# An antibody Fv against single-stranded DNA-binding protein

A loop glutamate, ringed by the starting antibody's arginines and tyrosines, is the most distinctive residue of this site on single-stranded DNA-binding protein from Pseudomonadota. Every structure and outcome here comes from computation, with no affinity measured.

Target: MSNEFRGTGNLGDNPTLKTVLVKGEDRKVAEIRVFFDEYKPDGQGGFEQSGGFWMNASVWDKRGEDVAQHLRKGARVHIAGRLAEQEWTDKESGEVRKTMQLNADDVYLSLSRLEEVKFRPKAQEVGA

Starting design: VH: QVQLQQSGPRLVRPSQTLSLTCAISGDSITDSDYWWSWIRQSPSRGLEWLGRTNPSQTGGNKYAVSVESRITVNPDTSRNQFTLQLNSVTPEDTALYYCAREDNRIPRSSVLYYWGQGTLVTVSS VL: QSALTQPASVSGSPGQSITISCTGTSSDIGGGDFVHWYQQHPDKAPKVLLYEDSRRRSGVSSRFSGSKSGNTASLTISGLQAEDQADYHCQSYDPDLGSVFGGGTKLTVL

Modelled complex:
């Protein structure tokens, strides 16, 4: 059992894709920084931001490669994943620091602001 | 302890390429926690971030818009160093150039804890 | 010229407090990106004093403090001392421009 997270927000920068050695094998991981916002009515027929927070999300393997290939700064996404708090020592300040790490299971692109979507060709059907 | 040691020519003629090297000790250029950056300083522009690299990350290089058509920052993993190349220089590129380690342990923090010693580059004929 | 705006100079007498401002936009400071503060003495590289808005680097006096509200960050130096005479630079991040600096502030201790 892990702490599940689901949230919608915008990428604050382009994804980065790095290769990490895990138990002798290279694995790909995309890192995205997402602002998960909250909005409320402003009393004048519009909306205003009522809160939000930045979080770094990691997207492993093929999903990570797809994120890095297709998403850019400003993309609005819904992320389903798991939260974990990680401790690390900040040698520059001498403090033990805690950061929240979001390990994304899935990243979904919101359709708002899209102008065009192109799909990969449909695979040919295999006869049964 | 992390140290950044700069080297390169101090006089460059207009239209040539400015090339500086920053050698890293006490850390690896492939450490994914950091970016490796160049900054310059002049009386008229103050501190100006130029760009960054990390060979362990694809899509992580970024260059300042003011120089993006002329700049390249190249890592050299075998020598644990990185270079600045700035093409087609003019006297306006005269500045004190620094390399620095840009922190990425908190994404977009970009704090510069460690700086090279600085290299004053003069561009004149 | 610089993406972040700082006063060109500030002065104060020993023992006083002074504040140096750093104003950006909604795309950097106002977008929630951190502000860092550097001290630079003549002929030396900048040294970080404060990072991530208000965190002091190990060894930095508690006389130095930072705050941020909206598009503006502030560095406050209390109990001003002669060795505080230096240039002070703020830095933030803009997703389009990368790292951005203020124009710098020369602090004179009278």
């Amino acid at each position: 059992m892990s702490n599940e997270f689901r949230g919608t927000g915008n990428l604050g920068d382009n994804p980065t894709l790095k290769t990490v050695l895990v138990k002798g094998e290279d694995r790909k991981v995309a890192e995205i920084r997402v602002f998960f916002d909250e909005y409320k009515p402003d009393g004048q027929g519009g909306f205003e931001q009522s809160g939000g927070f930045w979080m770094n999300a990691s997207v492993w393997d093929k999903r990570g490669e797809d994120v890095a290939q297709h998403l850019r700064k400003g993309a609005r996404v819904h992320i389903a994943g798991r939260l974990a708090e990680q401790e690390w020592t900040d040698k520059e300040s001498g403090e033990v620091r805690k950061t929240m790490q979001l390990n994304a299971d899935d990243v979904y692109l919101s359709l708002s602001r899209l102008e065009e979507v192109k799909f990969r060709p449909k695979a040919q059907e295999v006869g049964a | 302890q992390v140290q950044l040691q700069q080297s390169g020519p101090r006089l460059v003629r207009p239209s040539q390429t400015l090339s500086l090297t920053c050698a890293i000790s006490g850390d690896s250029i492939t450490d994914s926690d950091y970016w490796w950056s160049w900054i310059r300083q002049s009386p008229s522009r103050g501190l100006e971030w130029l760009g960054r690299t990390n060979p362990s990350q694809t899509g992580g290089n970024k260059y300042a818009v003011s120089v993006e058509s002329r700049i390249t920052v190249n890592p050299d993993t075998s020598r644990n160093q990185f270079t600045l190349q700035l093409n087609s220089v003019t006297p306006e590129d005269t500045a004190l150039y620094y390399c620095a380690r840009e922190d990425n342990r908190i994404p977009r923090s970009s704090v510069l804890y460690y700086w090279g010693q600085g290299t004053l580059v003069t561009v004149s004929s | 010229q610089s993406a972040l705006t700082q006063p060109a100079s500030v002065s104060g007498s020993p023992g006083q407090s002074i504040t140096i401002s750093c104003t950006g936009t909604s795309s950097d400071i106002g977008g929630g990106d951190f502000v860092h503060w550097y001290q630079q003495h003549p002929d030396k590289a900048p040294k970080v004093l404060l990072y991530e808005d208000s965190r002091r680097r190990s060894g930095v006096s508690s006389r130095f403090s930072g705050s941020k509200s909206g598009n503006t960050a502030s560095l406050t130096i209390s109990g001003l001392q002669a060795e505080d005479q230096a240039d002070y630079h703020c830095q933030s991040y803009d997703p389009d421009l990368g790292s951005v600096f203020g124009g710098g502030t020369k602090l004179t201790v009278l």

H: and L: mark the binder's heavy and light chains, and unprefixed residues are the target's. Numbering runs sequentially along each chain. Each mutant is made from, and compared with, the best design so far, called the incumbent.

## The strand edge and the Glu92 loop

Q: H:Thr58 in CDR-H2 hydrogen-bonds with Leu17, backbone to backbone. What does H:T58P do?

A: It is predicted to diminish binding, and the mutant cannot be placed reliably. Proline lacks an amide hydrogen and restricts the backbone, either of which may spoil pairing with the target strand.

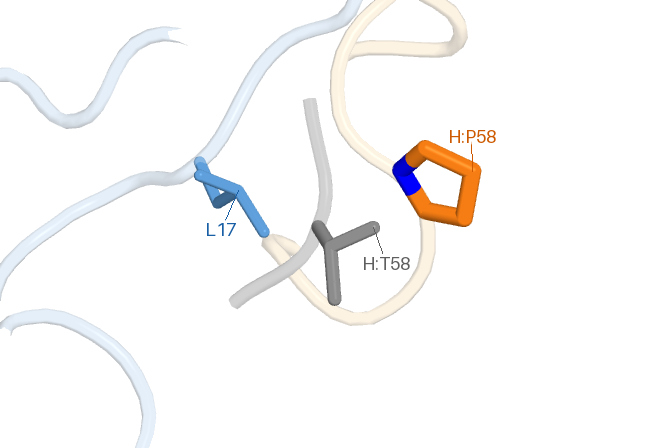
H:T58P is laid onto the earlier pose beside Leu17, with the old side chain gray, the new one orange and the target blue. Dashes in these pictures mark polar contacts in a single prediction; only those that persist from model to model count as bonds in the text.

Q: L:Arg57 in CDR-L2 forms a salt bridge with Glu92. How does L:R57Q fare?

A: This mutant is predicted to bind worse, and its pose is uncertain. Glutamine removes the charge, but that need not be the cause.

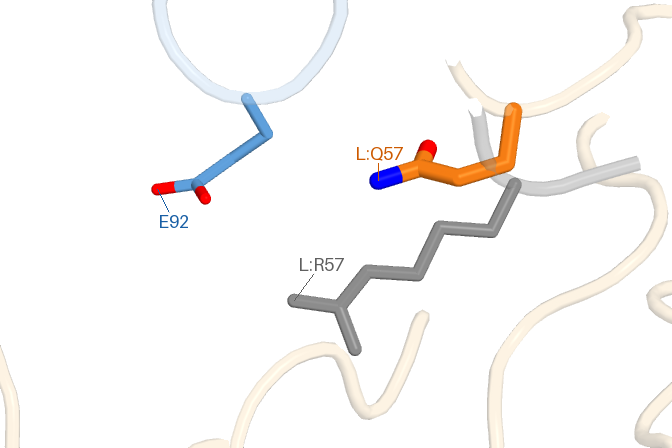
L:R57Q is shown with Glu92.

Q: What about L:R57H, at the same bridge to Glu92?

A: The change is predicted to be harmless, and the incumbent stays. Histidine makes no lasting target contact, so the bridge seems dispensable, which leaves the glutamine result unexplained.

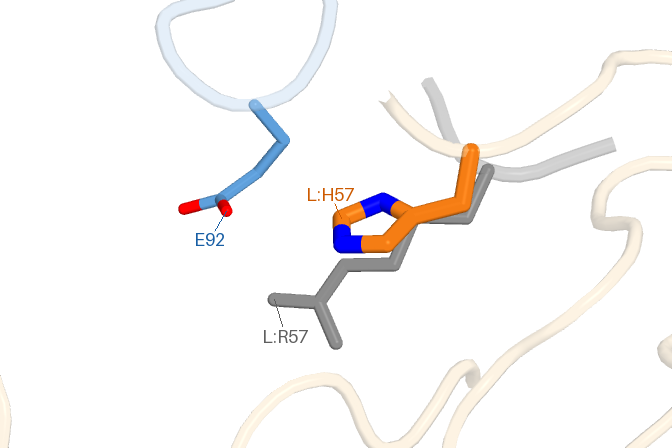
L:R57H is shown with Glu92.

Q: H:Ser32 grazes Lys18, H:Tyr114 lies against Glu92 and hydrogen-bonds to it, and L:Ser58 has no regular partner. What comes of H:S32D/H:Y114F/L:S58G?

A: The set is predicted to be harmful, and no dependable pose emerges. Losing the tyrosine hydroxyl may matter, though no change is tested alone.

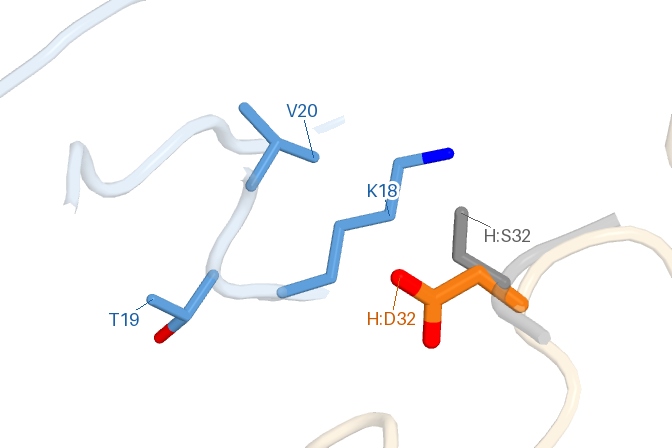
H:S32D appears with Lys18, Thr19 and Val20.

Q: H:Gly60 brushes Thr16, L:Arg55 pairs with Glu95 while resting on the like-charged Arg97, and L:Arg57 pairs with Glu92. How does H:G60Y/L:R55E/L:R57H compare?

A: It is predicted to bind far worse, with no trustworthy placement. Since L:R57H alone is tolerated, suspicion falls on the others or the combination. Tyrosine could crowd the strand edge, and glutamate could repel Glu95.

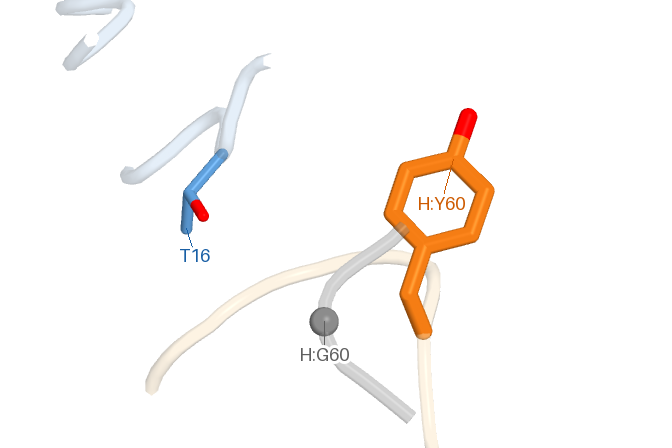
H:G60Y is drawn with Thr16.

## The stretch from Trp88 to Ser93

Q: L:Arg56 has no consistent target contact. Does L:R56K matter?

A: Predicted binding is about the same, so the change is not kept. Lysine preserves the charge and only skims Ser93, suggesting a peripheral position.

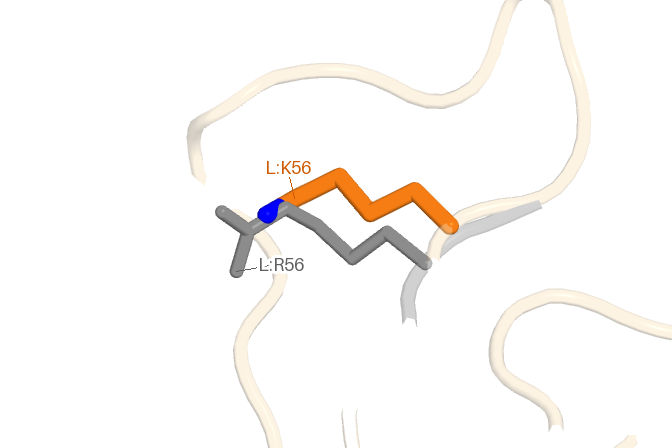
L:R56K is shown with no target residue close enough to draw.

Q: H:Gln57 hydrogen-bonds to Thr16 and touches Lys18, H:Thr58 pairs with Leu17, and H:Arg105 lies on Trp88 while bridging to Asp90. What follows from H:Q57S/H:T58G/H:R105Y?

A: Together they are predicted to diminish binding, leaving the pose unresolved. Smaller residues might loosen CDR-H2, or tyrosine might fit poorly by Trp88, but these effects cannot be separated.

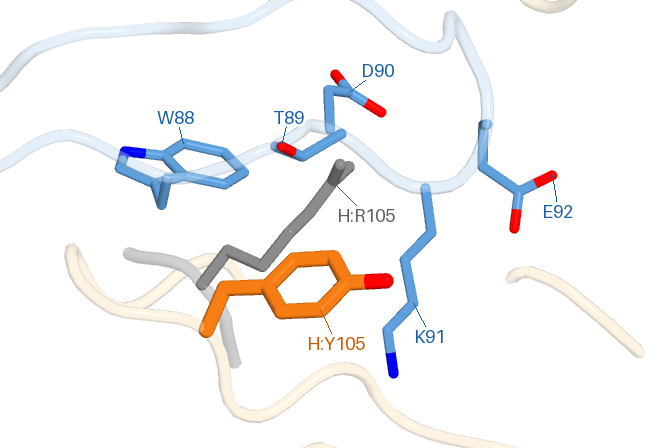
H:R105Y appears with Trp88, Asp90 and Glu92.

Q: What happens when L:R57P replaces the light-chain arginine paired with Glu92?

A: Proline is predicted to be harmless here, but is not adopted. It makes only glancing contact with Glu92, which gains a salt bridge to H:Arg105, perhaps in compensation.

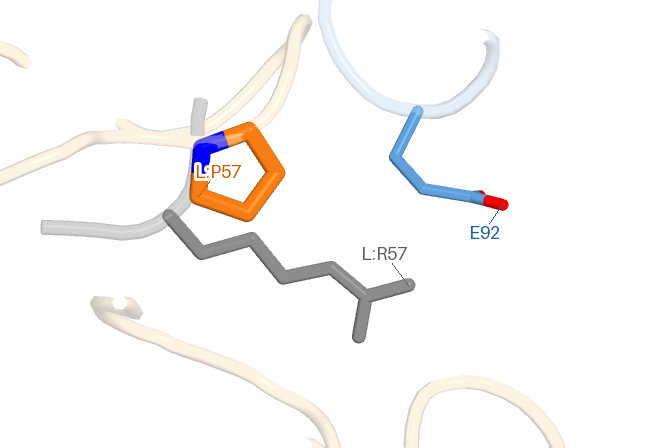
L:R57P is shown with Glu92.

Q: How does H:R105H fare, given this arginine's contacts with Trp88 and Asp90?

A: It is predicted to bind about as well, and the starting design remains the incumbent. Histidine loses the salt bridge but still rests on Trp88, suggesting that packing is enough here.

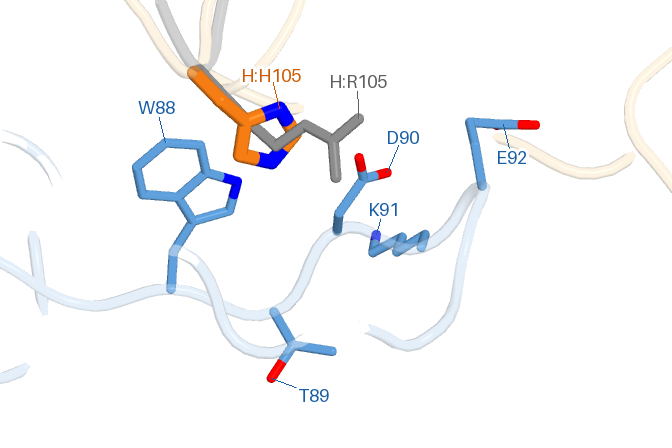
H:R105H is drawn with Trp88, Asp90 and Glu92.

## The heavy-chain CDRs and their neighbors

Q: H:Trp35 in CDR-H1 makes no persistent target contact. What does H:W35Q do?

A: The change is predicted to be harmful, and the pose becomes unreliable. Target contacts do not explain this, but the large ring may support the binding loops.

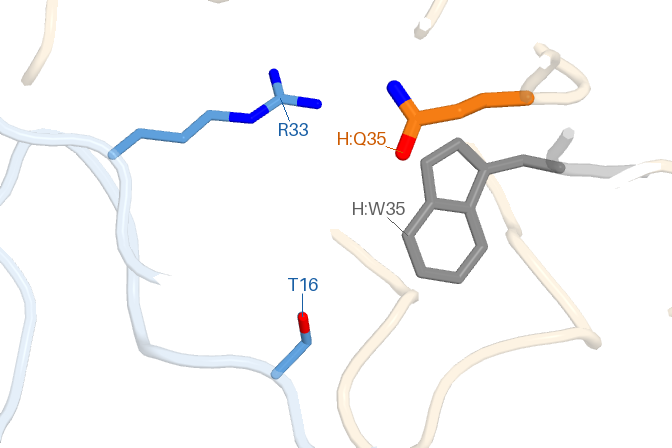
H:W35Q appears with Thr16 and Arg33.

Q: H:Ser56 lightly touches Leu17, Lys18 and Thr19. What is the effect of H:S56K?

A: It is predicted to boost binding, and this mutant becomes the incumbent. H:Lys56 forms a backbone-to-backbone hydrogen bond with Thr19, so the benefit plausibly comes from longer pairing along the strand rather than from the added charge.

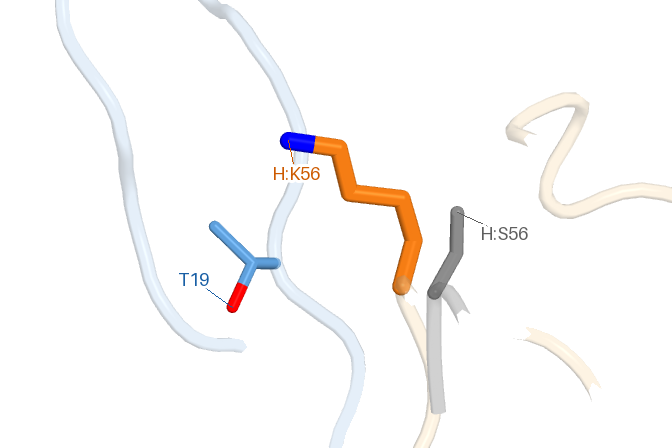
H:S56K is shown with Thr19.

Q: H:Tyr113 sits against Glu92. What if H:Y113F removes its hydroxyl?

A: The mutant is predicted to bind better and takes over as incumbent. The ring still meets Glu92, while framework residue L:Tyr51 now presses on Ser93 and hydrogen-bonds to its backbone. The target loop may settle more snugly without the hydroxyl.

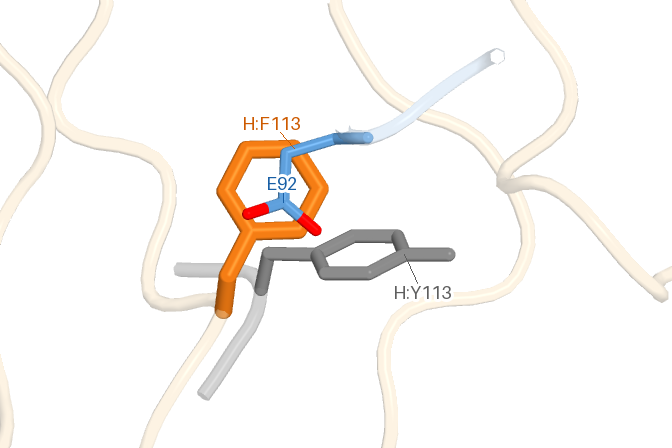
H:Y113F is drawn with Glu92.

Q: H:Arg108 hydrogen-bonds to the Gly12 backbone and lies against Arg33, another positive charge, while H:Ser110 and L:Asp28 lack stable target contacts. What comes of H:R108F/H:S110T/L:D28N?

A: The combination is predicted to be helpful, and all three changes carry forward. H:Phe108 nestles against Asp13, Thr16, Glu31, Ile32 and Arg33, while the other two find no lasting partners. H:Gly60 gains a backbone hydrogen bond with Pro15, H:Ser32 settles onto Lys18, and H:Pro107 trades Asn56 for Glu31. Replacing a repelled charge with a well-packed ring is the likeliest explanation, although no mutant isolates it.

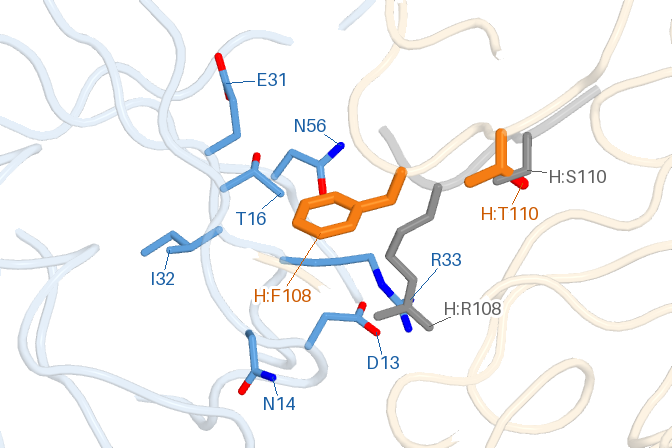
H:R108F/H:S110T appears with Asp13, Thr16, Glu31, Ile32 and Arg33.

Q: H:Lys56 pairs with Thr19, L:Asp33 bridges to Arg33 near the like-charged Asp13, and L:Tyr51 packs and hydrogen-bonds with Asp90 and Ser93. How does H:K56F/L:D33T/L:Y51I compare?

A: It is predicted to bind far worse, so the incumbent stands. The pose shifts: H:Phe56 lies on Thr16 and Lys18 and pairs with Leu17, L:Thr33 just reaches Trp54, and L:Ile51 meets Arg97. H:Thr58 and H:Gly60 lose their backbone bonds. New polar contacts with Asp13 and Lys18 apparently cannot offset the slipped pairing and lost light-chain bonds, though no single change can be blamed.

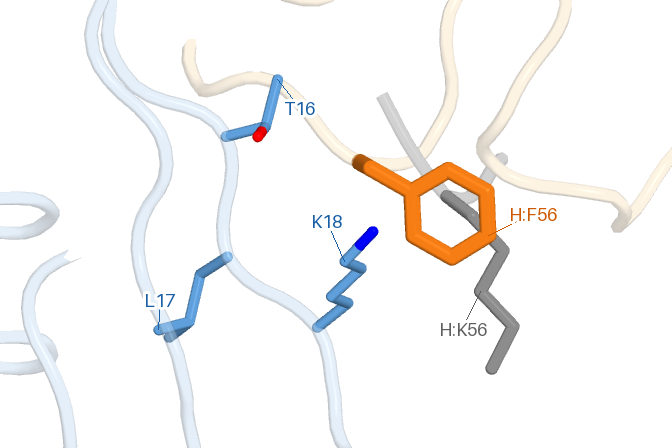
H:K56F is shown with Thr16, Leu17 and Lys18, with the old binder laid onto the new pose.

Q: H:Gln57 rests on Lys18. What does a negative charge, H:Q57E, do there?

A: It is predicted to diminish binding and is dropped. Glutamate forms no salt bridge and merely brushes Thr16, Leu17 and Lys18. H:Ser32 loses its packing on Lys18, H:Gly60 loses its bond to Pro15, and H:Pro107 returns from Glu31 to Asn56. The charge may unsettle the fit along the strand.

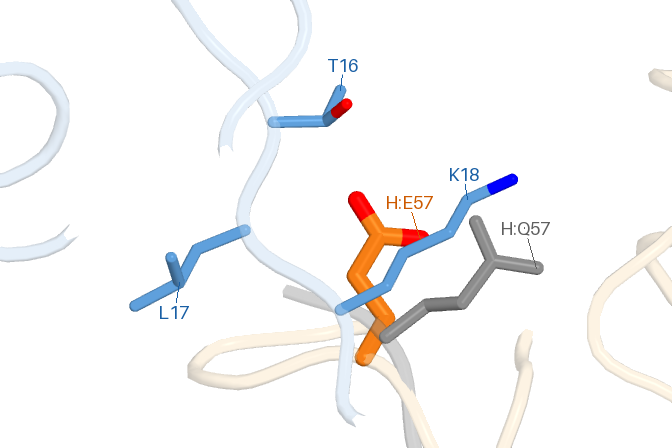
H:Q57E is drawn with Thr16, Leu17 and Lys18.

## The whole interface

The best design carries H:S56K/H:R108F/H:S110T/H:Y113F/L:D28N. It is predicted to bind far better than the start, with a confidently modelled interface.

Final design: VH: QVQLQQSGPRLVRPSQTLSLTCAISGDSITDSDYWWSWIRQSPSRGLEWLGRTNPKQTGGNKYAVSVESRITVNPDTSRNQFTLQLNSVTPEDTALYYCAREDNRIPFSTVLFYWGQGTLVTVSS VL: QSALTQPASVSGSPGQSITISCTGTSSNIGGGDFVHWYQQHPDKAPKVLLYEDSRRRSGVSSRFSGSKSGNTASLTISGLQAEDQADYHCQSYDPDLGSVFGGGTKLTVL

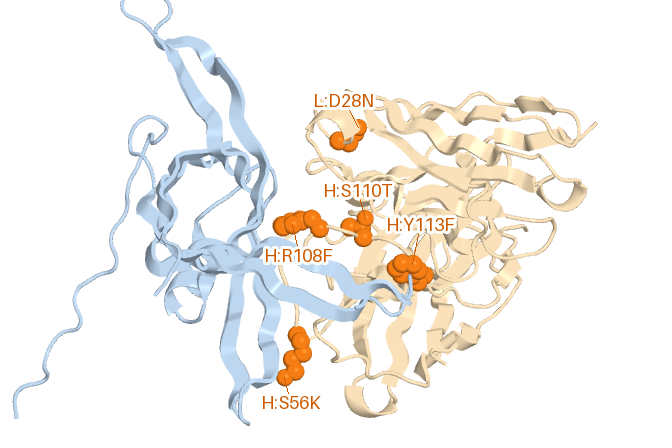
The final complex shows the target in pale blue and the binder in pale orange, with side chains that differ from the start as orange spheres.

The predictions favor a CDR-H2 whose backbone pairs with Pro15, Leu17 and Thr19, using H:Gly60, H:Thr58 and H:Lys56, with neutral H:Gln57 against Lys18. In CDR-H3 they favor phenylalanine at H:113 against Glu92 and, probably, an uncharged ring at H:108 beside Arg33. Either arginine or histidine at H:105 can cover Trp88.

The best model also keeps hydrogen bonds from H:Tyr114 and L:Tyr51 to the Glu92 loop region, along with salt bridges from L:Asp33 to Arg33 and L:Arg55 to Glu95, although these positions are changed only in groups. L:57 needs no salt bridge and accepts histidine or proline, but not glutamine.

The predictions argue against proline at H:58, glutamate at H:57 and glutamine in place of H:Trp35. Overall, they favor preserving backbone pairing and close packing over adding a charge simply because an opposite one lies nearby.